The target is the bacterial ribosome maturation factor RimM, with the sequence: MNLFATGEIVKTRGLHGCLKILCYVEKENSFAQLKFIYIEESSGEKNRFNLRKISLSGKMLFVELEGIPDVESAQKLVGCKVFLPKDMLETLREGEYYWQDIIGLDVYNEENEYIGRIVSVFPTGSNDVYVCEGEEREILLPAISGVIRKIDINRRVMTVRLLEGL

The starting design is a 75-residue minibinder: MSRARLERMLQIMEDSARKYGGPSAEYIRRFREAMREGDALRAYRVYRAWARRLLAELKARGVDFDQRAHRIRVP

The predicted pose of the binder on its target:
């Protein structure tokens, strides 16, 4: 199951287990129709919780969960990250990718030599820079035509063309 | 590497300087010099040195990049 981090539980509200969630993604009308969410607990395990109630206010979701009936039980979830399956997220245009799909890709040059793995994306306001952790050092790849040749999300591979002498 | 691609790399450096600050002015000057001389390899080496230094400085400042399910356009 491909789960993407989409929010964080920031506090409780009221006496009946309501959780205030900061949404990382742009809110969609479909978020008001959510039936469940995944929460990553302190064990690192992502557990499914069914929603009893949901409402939106500004950048926040307010939810009540089955099995979380009061403020005492809800408080234990404050600070936890919220996940949704990727297929519940907006379908992106061709050539657009979620950051979480780019992170972890194995990078090869056009000669099939291993370059490294994408560990971070560094936004600039124009083209992003991919931070590629190579065997000896970090390689910072500008996300421009001529450098990024192919991205295959299903195979988890990015193909790049580096300048001569690199 | 085409001049158009070098110009896009320079734009990345300039935009990054506006957004984050950091040690960009000297690197931008050196990048432009290499571009004027048609030395694409040296320009790229300057870019790499700049990017490594800026990333290290942003990490030291505690700048946190967006961890959201955020979209990226690949040209």
């Amino acid at each position: 199951m491909n789960l993407f981090a989409t929010g964080e539980i920031v506090k409780t509200r009221g006496l009946h287990g309501c959780l205030k969630i900061l949404c990382y993604v742009e809110k969609e009308n479909s978020f008001a129709q959510l039936k469940f969410i995944y929460i990553e607990e302190s064990s690192g395990e992502k557990n499914r919780f069914n929603l009893r109630k949901i409402s939106l206010s500004g950048k926040m979701l307010f939810v009540e969960l089955e099995g979380i009936p009061d403020v005492e039980s809800a408080q234990k979830l404050v600070g936890c990250k919220v996940f949704l399956p990727k297929d519940m997220l907006e379908t992106l245009r061709e050539g657009e990718y979620y950051w979480q799909d780019i992170i972890g890709l194995d990078v090869y040059n056009e000669e099939n030599e291993y370059i490294g793995r994408i560990v971070s994306v560094f936004p600039t306001g124009s083209n992003d820079v991919y931070v590629c952790e190579g065997e000896e050092r970090e390689i910072l790849l500008p996300a421009i035509s001529g450098v990024i040749r192919k991205i295959d999300i299903n195979r988890r591979v990015m193909t790049v063309r580096l300048l001569e002498g690199l | 590497m085409s001049r158009a691609r070098l110009e896009r790399m320079l734009q990345i450096m300039e935009d990054s300087a506006r957004k984050y600050g950091g040690p960009s002015a000297e690197y931008i000057r050196r990048f432009r010099e290499a571009m004027r001389e048609g030395d694409a390899l040296r320009a790229y080496r300057v870019y790499r040195a700049w990017a490594r230094r800026l990333l290290a400085e942003l990490k030291a400042r505690g700048v946190d990049f967006d961890q959201r399910a955020h979209r990226i356009r690949v040209p």

The site on RimM combines strands and loops. The strands present Tyr97, Phe122, Tyr130, Leu140 and Pro142, with Trp99 in an adjoining helix, while the loops include Pro123 to Asp128, Ala143 to Ile148, and a leucine-rich stretch from Arg161 to Leu166. Every structure and every effect on binding described here is computed rather than measured. Mutations are always in the binder, and each mutant is built from and compared with the working design, the best so far. At first this is the starting design, which cannot be placed reliably on the target.

The first mutant combines Arg48 to Trp with His70 to Trp, and predicted binding holds steady. Position 48 lies in helix 3 and position 70 in the loop that follows. The binder's placement is uncertain both before and after, so no contacts can be assigned to either indole. Neither mutation is kept.

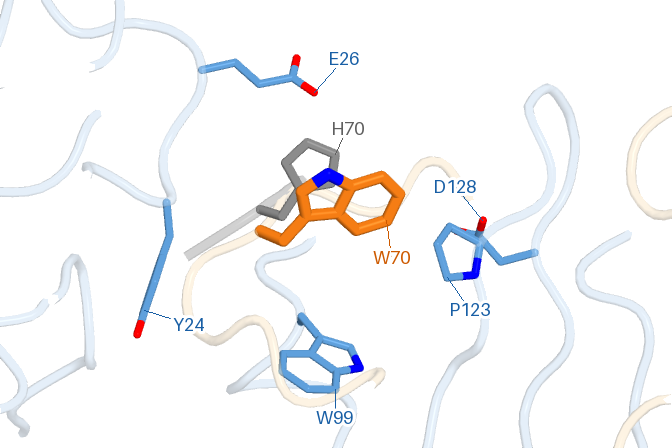
His70 to Trp, with the old side chain in gray, the new one in orange, and target residues including Tyr24, Trp99 and Pro123 in blue. Each close-up shows one of several predicted models, with close polar atoms joined by dashes; a bond that most other predictions lack is treated as absent in the text.

The predicted affinity of the mutant carrying Ile12 to His and His70 to Tyr comes out behind that of the working design. A polar ring replaces an aliphatic side chain in helix 1, which may sacrifice hydrophobic packing, but there is no dependable complex to inspect and the loop mutation could also be responsible. Both are discarded.

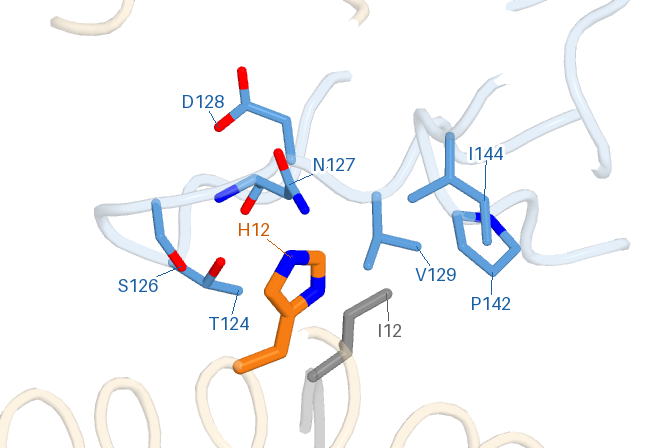
Ile12 to His, with target residues including Thr124, Asn127 and Pro142.

In a word, the prediction for Lys59 to Tyr with Val74 to Glu is worse. The pair removes a positive charge from helix 3 and puts a negative one in the binder's strand. Valine generally suits a strand better than glutamate, although no reliable contacts support that explanation. The working design is unchanged.

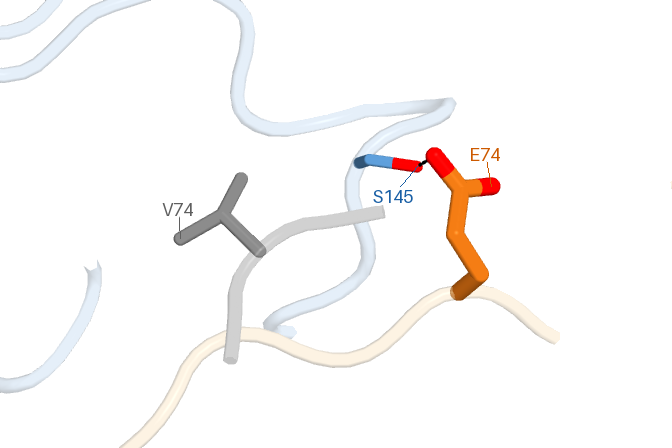
Val74 to Glu, with the old binder laid onto the new pose and target Ser145 shown.

No effect on affinity is expected from Arg45 to Tyr. Exchanging a charge for an aromatic ring at this helix 3 position leaves the binding mode unresolved, and arginine stays.

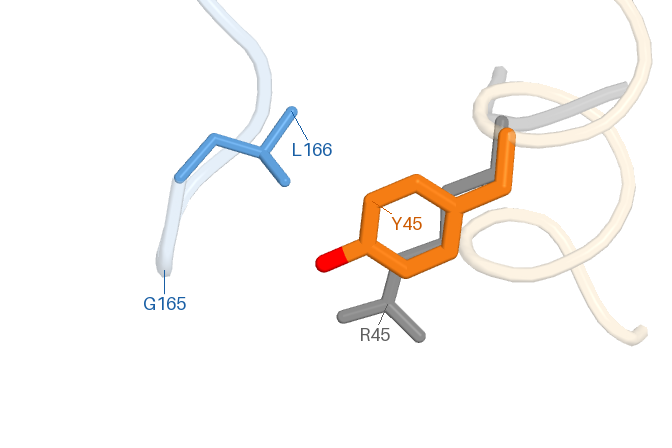
Arg45 to Tyr, with target Gly165 and Leu166.

With Leu55 to Asn and Pro75 to Ile, computed affinity stays about where it was. Helix 3 loses a hydrophobic side chain and the C-terminus gains a larger one, yet the binder still has no well-defined position. The pair is set aside.

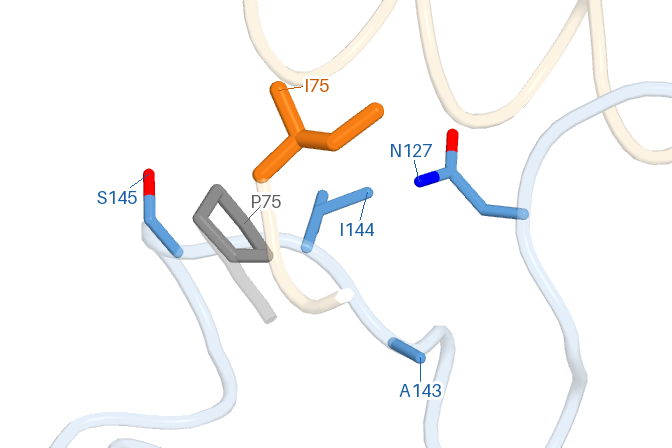
Pro75 to Ile, with target Asn127, Ala143, Ile144 and Ser145.

When Ser16 to Asn is tried, modelled binding drops. Asparagine is larger than serine and may fit this helix 1 position less well, though the complex is too uncertain to show how. Serine is retained.

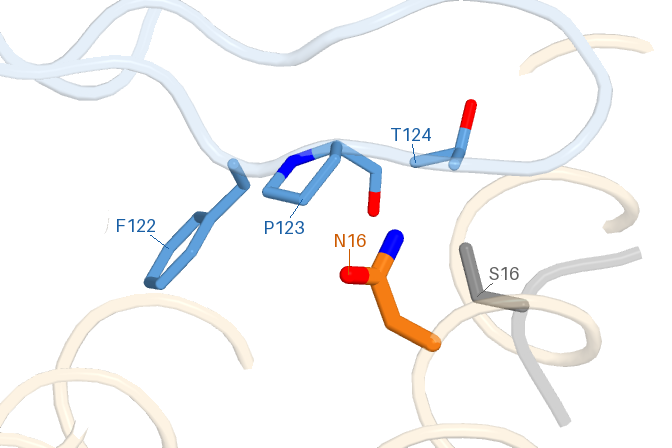
Ser16 to Asn, with target Phe122, Pro123 and Thr124.

Set against the working design, Ala51 to Lys with Arg68 to Lys comes out behind in predicted affinity. The first puts a long, charged side chain in helix 3, while the second preserves a charge in the loop. Without trustworthy contacts the loss cannot be traced to either, and both are dropped.

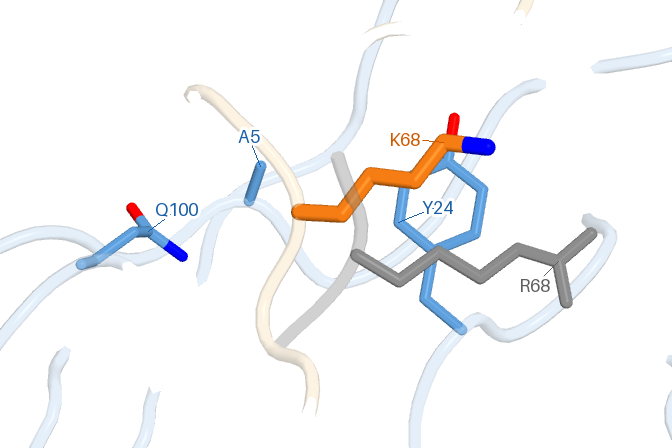
Arg68 to Lys, with target Ala5, Tyr24 and Gln100.

The computed result of Tyr47 to Phe with Pro75 to Ser can be summed up as better. The binder now adopts a credible pose, in which Phe47 of helix 3 rests against target Pro142 and the terminal Ser75 hydrogen bonds to target Asn127. Removing the tyrosine hydroxyl plausibly suits the nonpolar proline ring, while serine offers hydrogen-bond donors that proline lacks. Their contributions cannot be separated, and both mutations enter the working design.

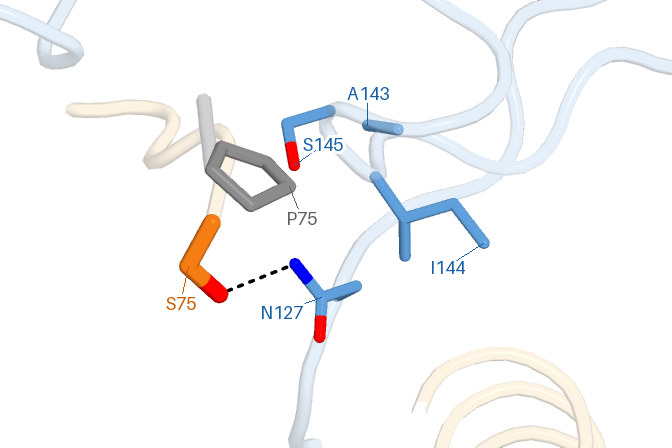
Pro75 to Ser, with target Asn127, Ala143, Ile144 and Ser145.

The predicted effect of Ile12 to Tyr on affinity is strongly detrimental. Isoleucine lies against Thr124 and Asn127 in a target loop, whereas with tyrosine the binder can no longer be placed with confidence. The likely inference is that a ring is too bulky here, which also fits the earlier mutant containing histidine. Ile12 remains.

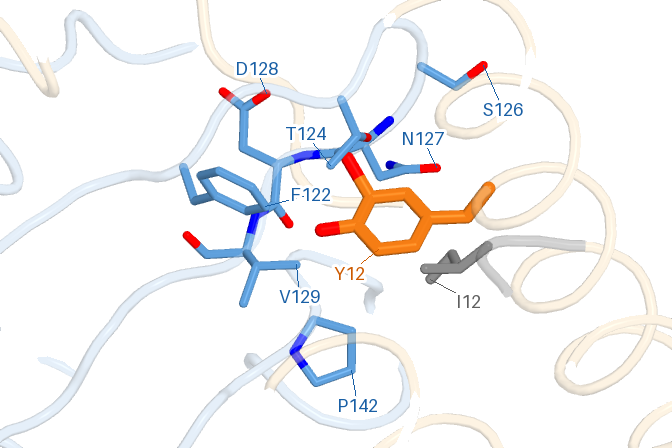
Ile12 to Tyr, with target residues including Thr124, Ser126 and Asn127.

With His70 to Leu, expected affinity is essentially unchanged. The histidine touches target Tyr24 and Trp99, and the leucine touches Tyr24 and Val25 instead. Both make the same main-chain hydrogen bond with target Trp99, suggesting that the backbone matters more than the side chain at this loop position. Histidine is kept.

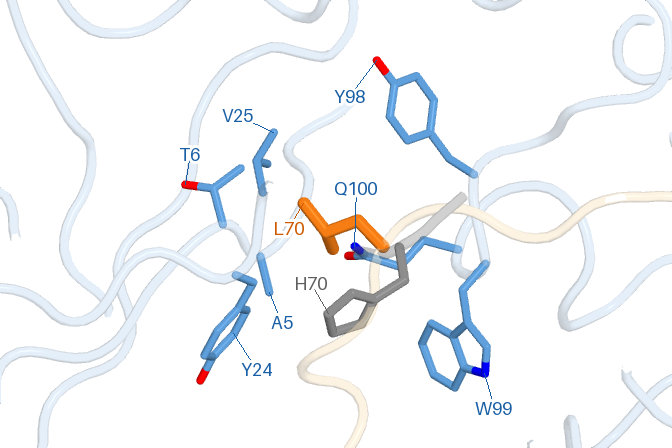
His70 to Leu, with target residues including Tyr24, Val25 and Trp99.

Phe47 to Val is tried together with Arg68 to Leu, and predicted binding falls sharply. In the working design, Phe47 meets target Pro142 and Arg68 lies against target Tyr24, but the mutant has no dependable pose. Valine may be too short to reach the proline, and leucine may be a poor substitute for arginine beside an aromatic ring. Either could account for the loss, and neither is adopted.

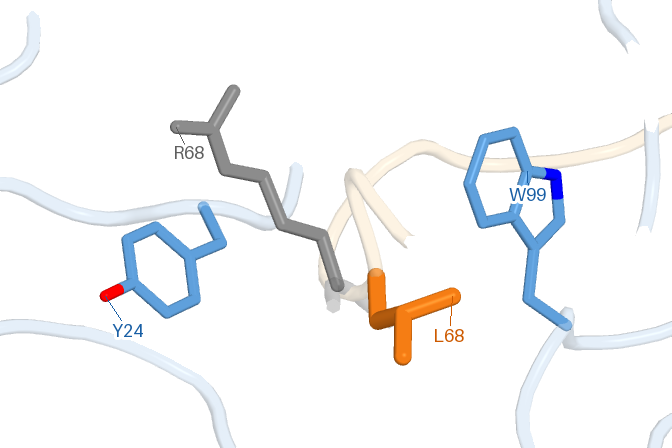
Arg68 to Leu, with the mutant laid onto the earlier design's pose and target Tyr24 and Trp99 shown.

The modelled affinity of the Leu41 to Arg and Arg48 to Tyr mutant comes out even with the working design. Tyr48 removes a positive charge from near target Arg137 and contacts target Leu140 and Leu166. Earlier in helix 3, however, Arg41 only grazes target Glu164 where leucine had rested on Leu166, and binder Tyr44 also loses Leu166. Gains and losses may cancel, and the pair is not carried forward.

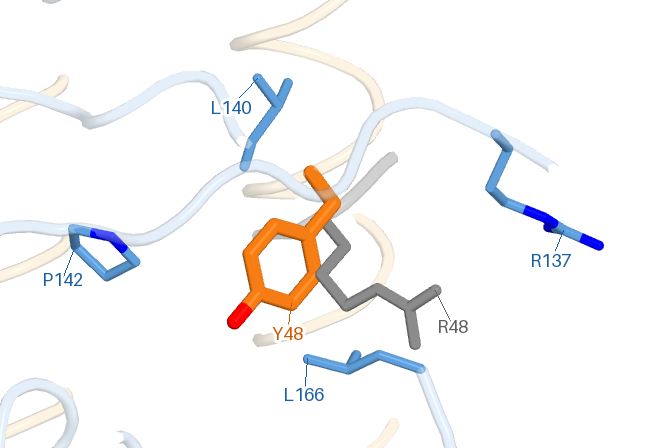
Arg48 to Tyr, with target Arg137, Leu140, Pro142 and Leu166.

Put briefly, Ile72 to Ser is predicted to be far better. In the binder's strand, isoleucine sits against target Trp99, Ile102, Val121 and Tyr130. Serine keeps only Tyr130 of these, but hydrogen bonds to target Asp128 and Tyr130 while preserving the backbone pairing with target Tyr97. A site that looks hydrophobic thus appears to favor a small side chain that satisfies its polar groups.

The interface also shifts elsewhere, which may contribute. Binder Arg5, Ile12 and Lys19 gain contacts with target Arg161, Ser126 and Gly125, respectively. Binder Arg48 is no longer close to the like charge of target Arg137, although binder Tyr20 gives up its packing and hydrogen bond with target Pro123. Ser72 joins the working design.

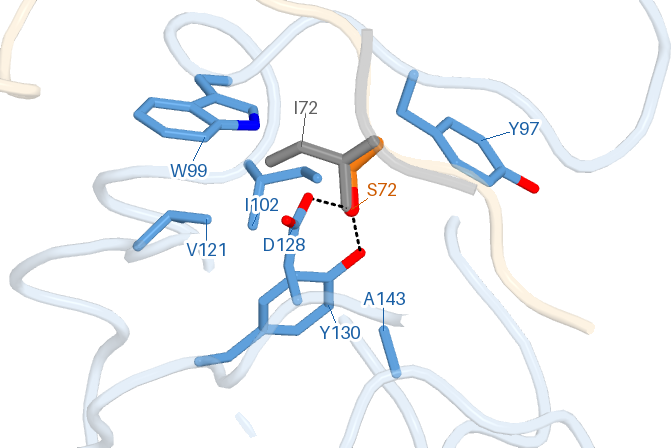
Ile72 to Ser, with target residues including Tyr97, Trp99, Asp128 and Tyr130.

No appreciable effect on affinity is predicted for Ile12 to Val. The shorter side chain retains target Asn127 but loses Thr124 and Ser126. This position seems to tolerate trimming much better than the introduction of a ring. The working design keeps isoleucine.

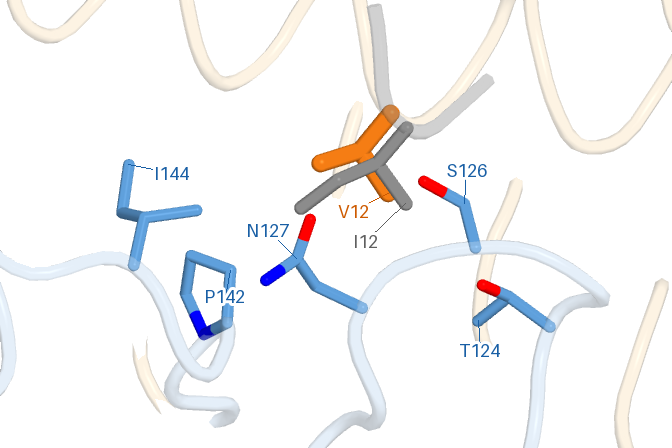
Ile12 to Val, with target residues including Thr124, Ser126 and Asn127.

With Tyr20 to Trp and Leu58 to Phe, computed affinity stays level. In helix 1, Trp20 adds target Pro123 to the existing contacts with Thr124 and Gly125, and binder Lys19 gains a hydrogen bond to the backbone of that glycine. In helix 3, Phe58 meets target Pro123 just as leucine does. The added contacts bring no evident advantage, and neither mutation is retained.

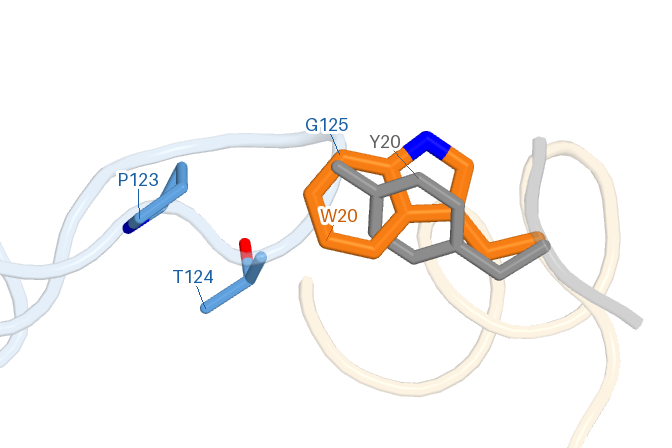
Tyr20 to Trp, with target Pro123, Thr124 and Gly125.

When Arg5 to Ala is tried, modelled binding holds steady. This helix 1 arginine touches target Gly146 and Arg161 and hydrogen bonds to the backbone of Arg161 and Leu162, but it also brings two positive charges together. Alanine keeps only the Gly146 contact. Binder Met9 and Ala40 pick up target Pro142 and Leu163, respectively, while binder Tyr44 and Val74 lose target Leu163 and Ser145. Relief of repulsion may offset the lost hydrogen bonds. Arginine stays.

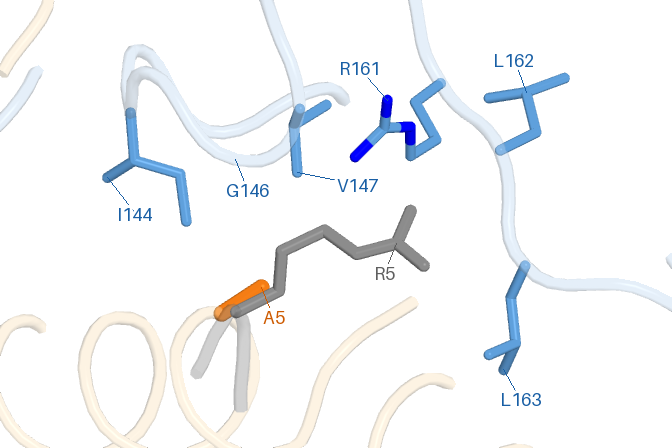
Arg5 to Ala, with target residues including Gly146, Arg161 and Leu162.

The predicted affinity of the Tyr44 to Trp and Arg48 to Gln mutant comes out ahead of the working design. Beforehand, Tyr44 hydrogen bonds to the backbone of target Leu140 and contacts Leu163 and Leu166, while Arg48 simply leans on Leu140. Afterwards, Trp44 spreads across target Pro142, Leu162, Leu163 and Leu166, and Gln48, one helical turn away, supplies the hydrogen bond to Leu140 while still lying against it.

Binder Ala51 and Arg52 also reach target Leu140, and Arg52 bonds to the backbone of target Glu138, although binder Leu41 loses target Leu166. The two mutations appear to divide the tyrosine's roles, with the indole covering nonpolar surface and the amide serving the backbone, but neither is tested alone. Both are kept.

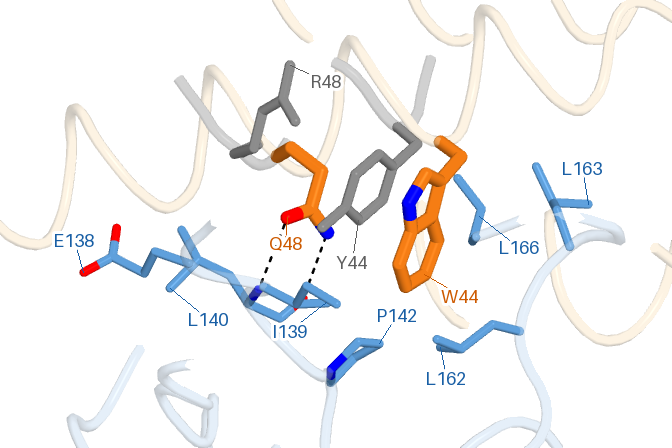
Tyr44 to Trp and Arg48 to Gln, with target residues including Leu140, Pro142, Leu162, Leu163 and Leu166.

The best design overall carries Trp44, Phe47, Gln48, Ser72 and Ser75, and is predicted to bind far better than the start, through a confidently modelled interface. Its sequence is: MSRARLERMLQIMEDSARKYGGPSAEYIRRFREAMREGDALRAWRVFQAWARRLLAELKARGVDFDQRAHRSRVS

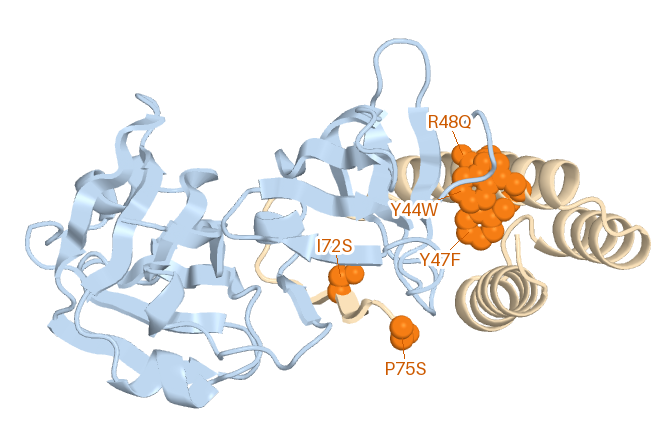
The final complex, with the target in pale blue, the binder in pale orange, and side chains that differ from the start as orange spheres.

The predictions favor a binder that engages RimM with two helices and a C-terminal strand. On helix 3, they favor the combination of aromatic side chains at 44 and 47, covering target Pro142 and the nearby leucines, with a neutral hydrogen-bonding residue at 48 for the backbone of target Leu140. These preferences all come from paired mutations. In the final model, binder Leu54, Leu55, Leu58 and Phe65 also gather around target Phe122, and binder Arg52 and Arg71 form salt bridges with target Glu138 and Glu90.

The strand and its flanking residues pair with the target's backbone. The clearest single preference is for serine at 72, facing target Asp128 and Tyr130, accompanied by a nonpolar Val74 and a Ser75 that reaches target Asn127. On helix 1, the target loop around Thr124 is best matched by a modest aliphatic residue at 12 and serine at 16.

The predictions argue against tyrosine at 12 and asparagine at 16 and, less certainly because each came with another mutation, against histidine at 12, valine at 47, lysine at 51, glutamate at 74 or replacement of Arg68. Larger rings at 20 and 58 together bring no expected gain, which suggests that matching the target's local chemistry matters more than adding bulk.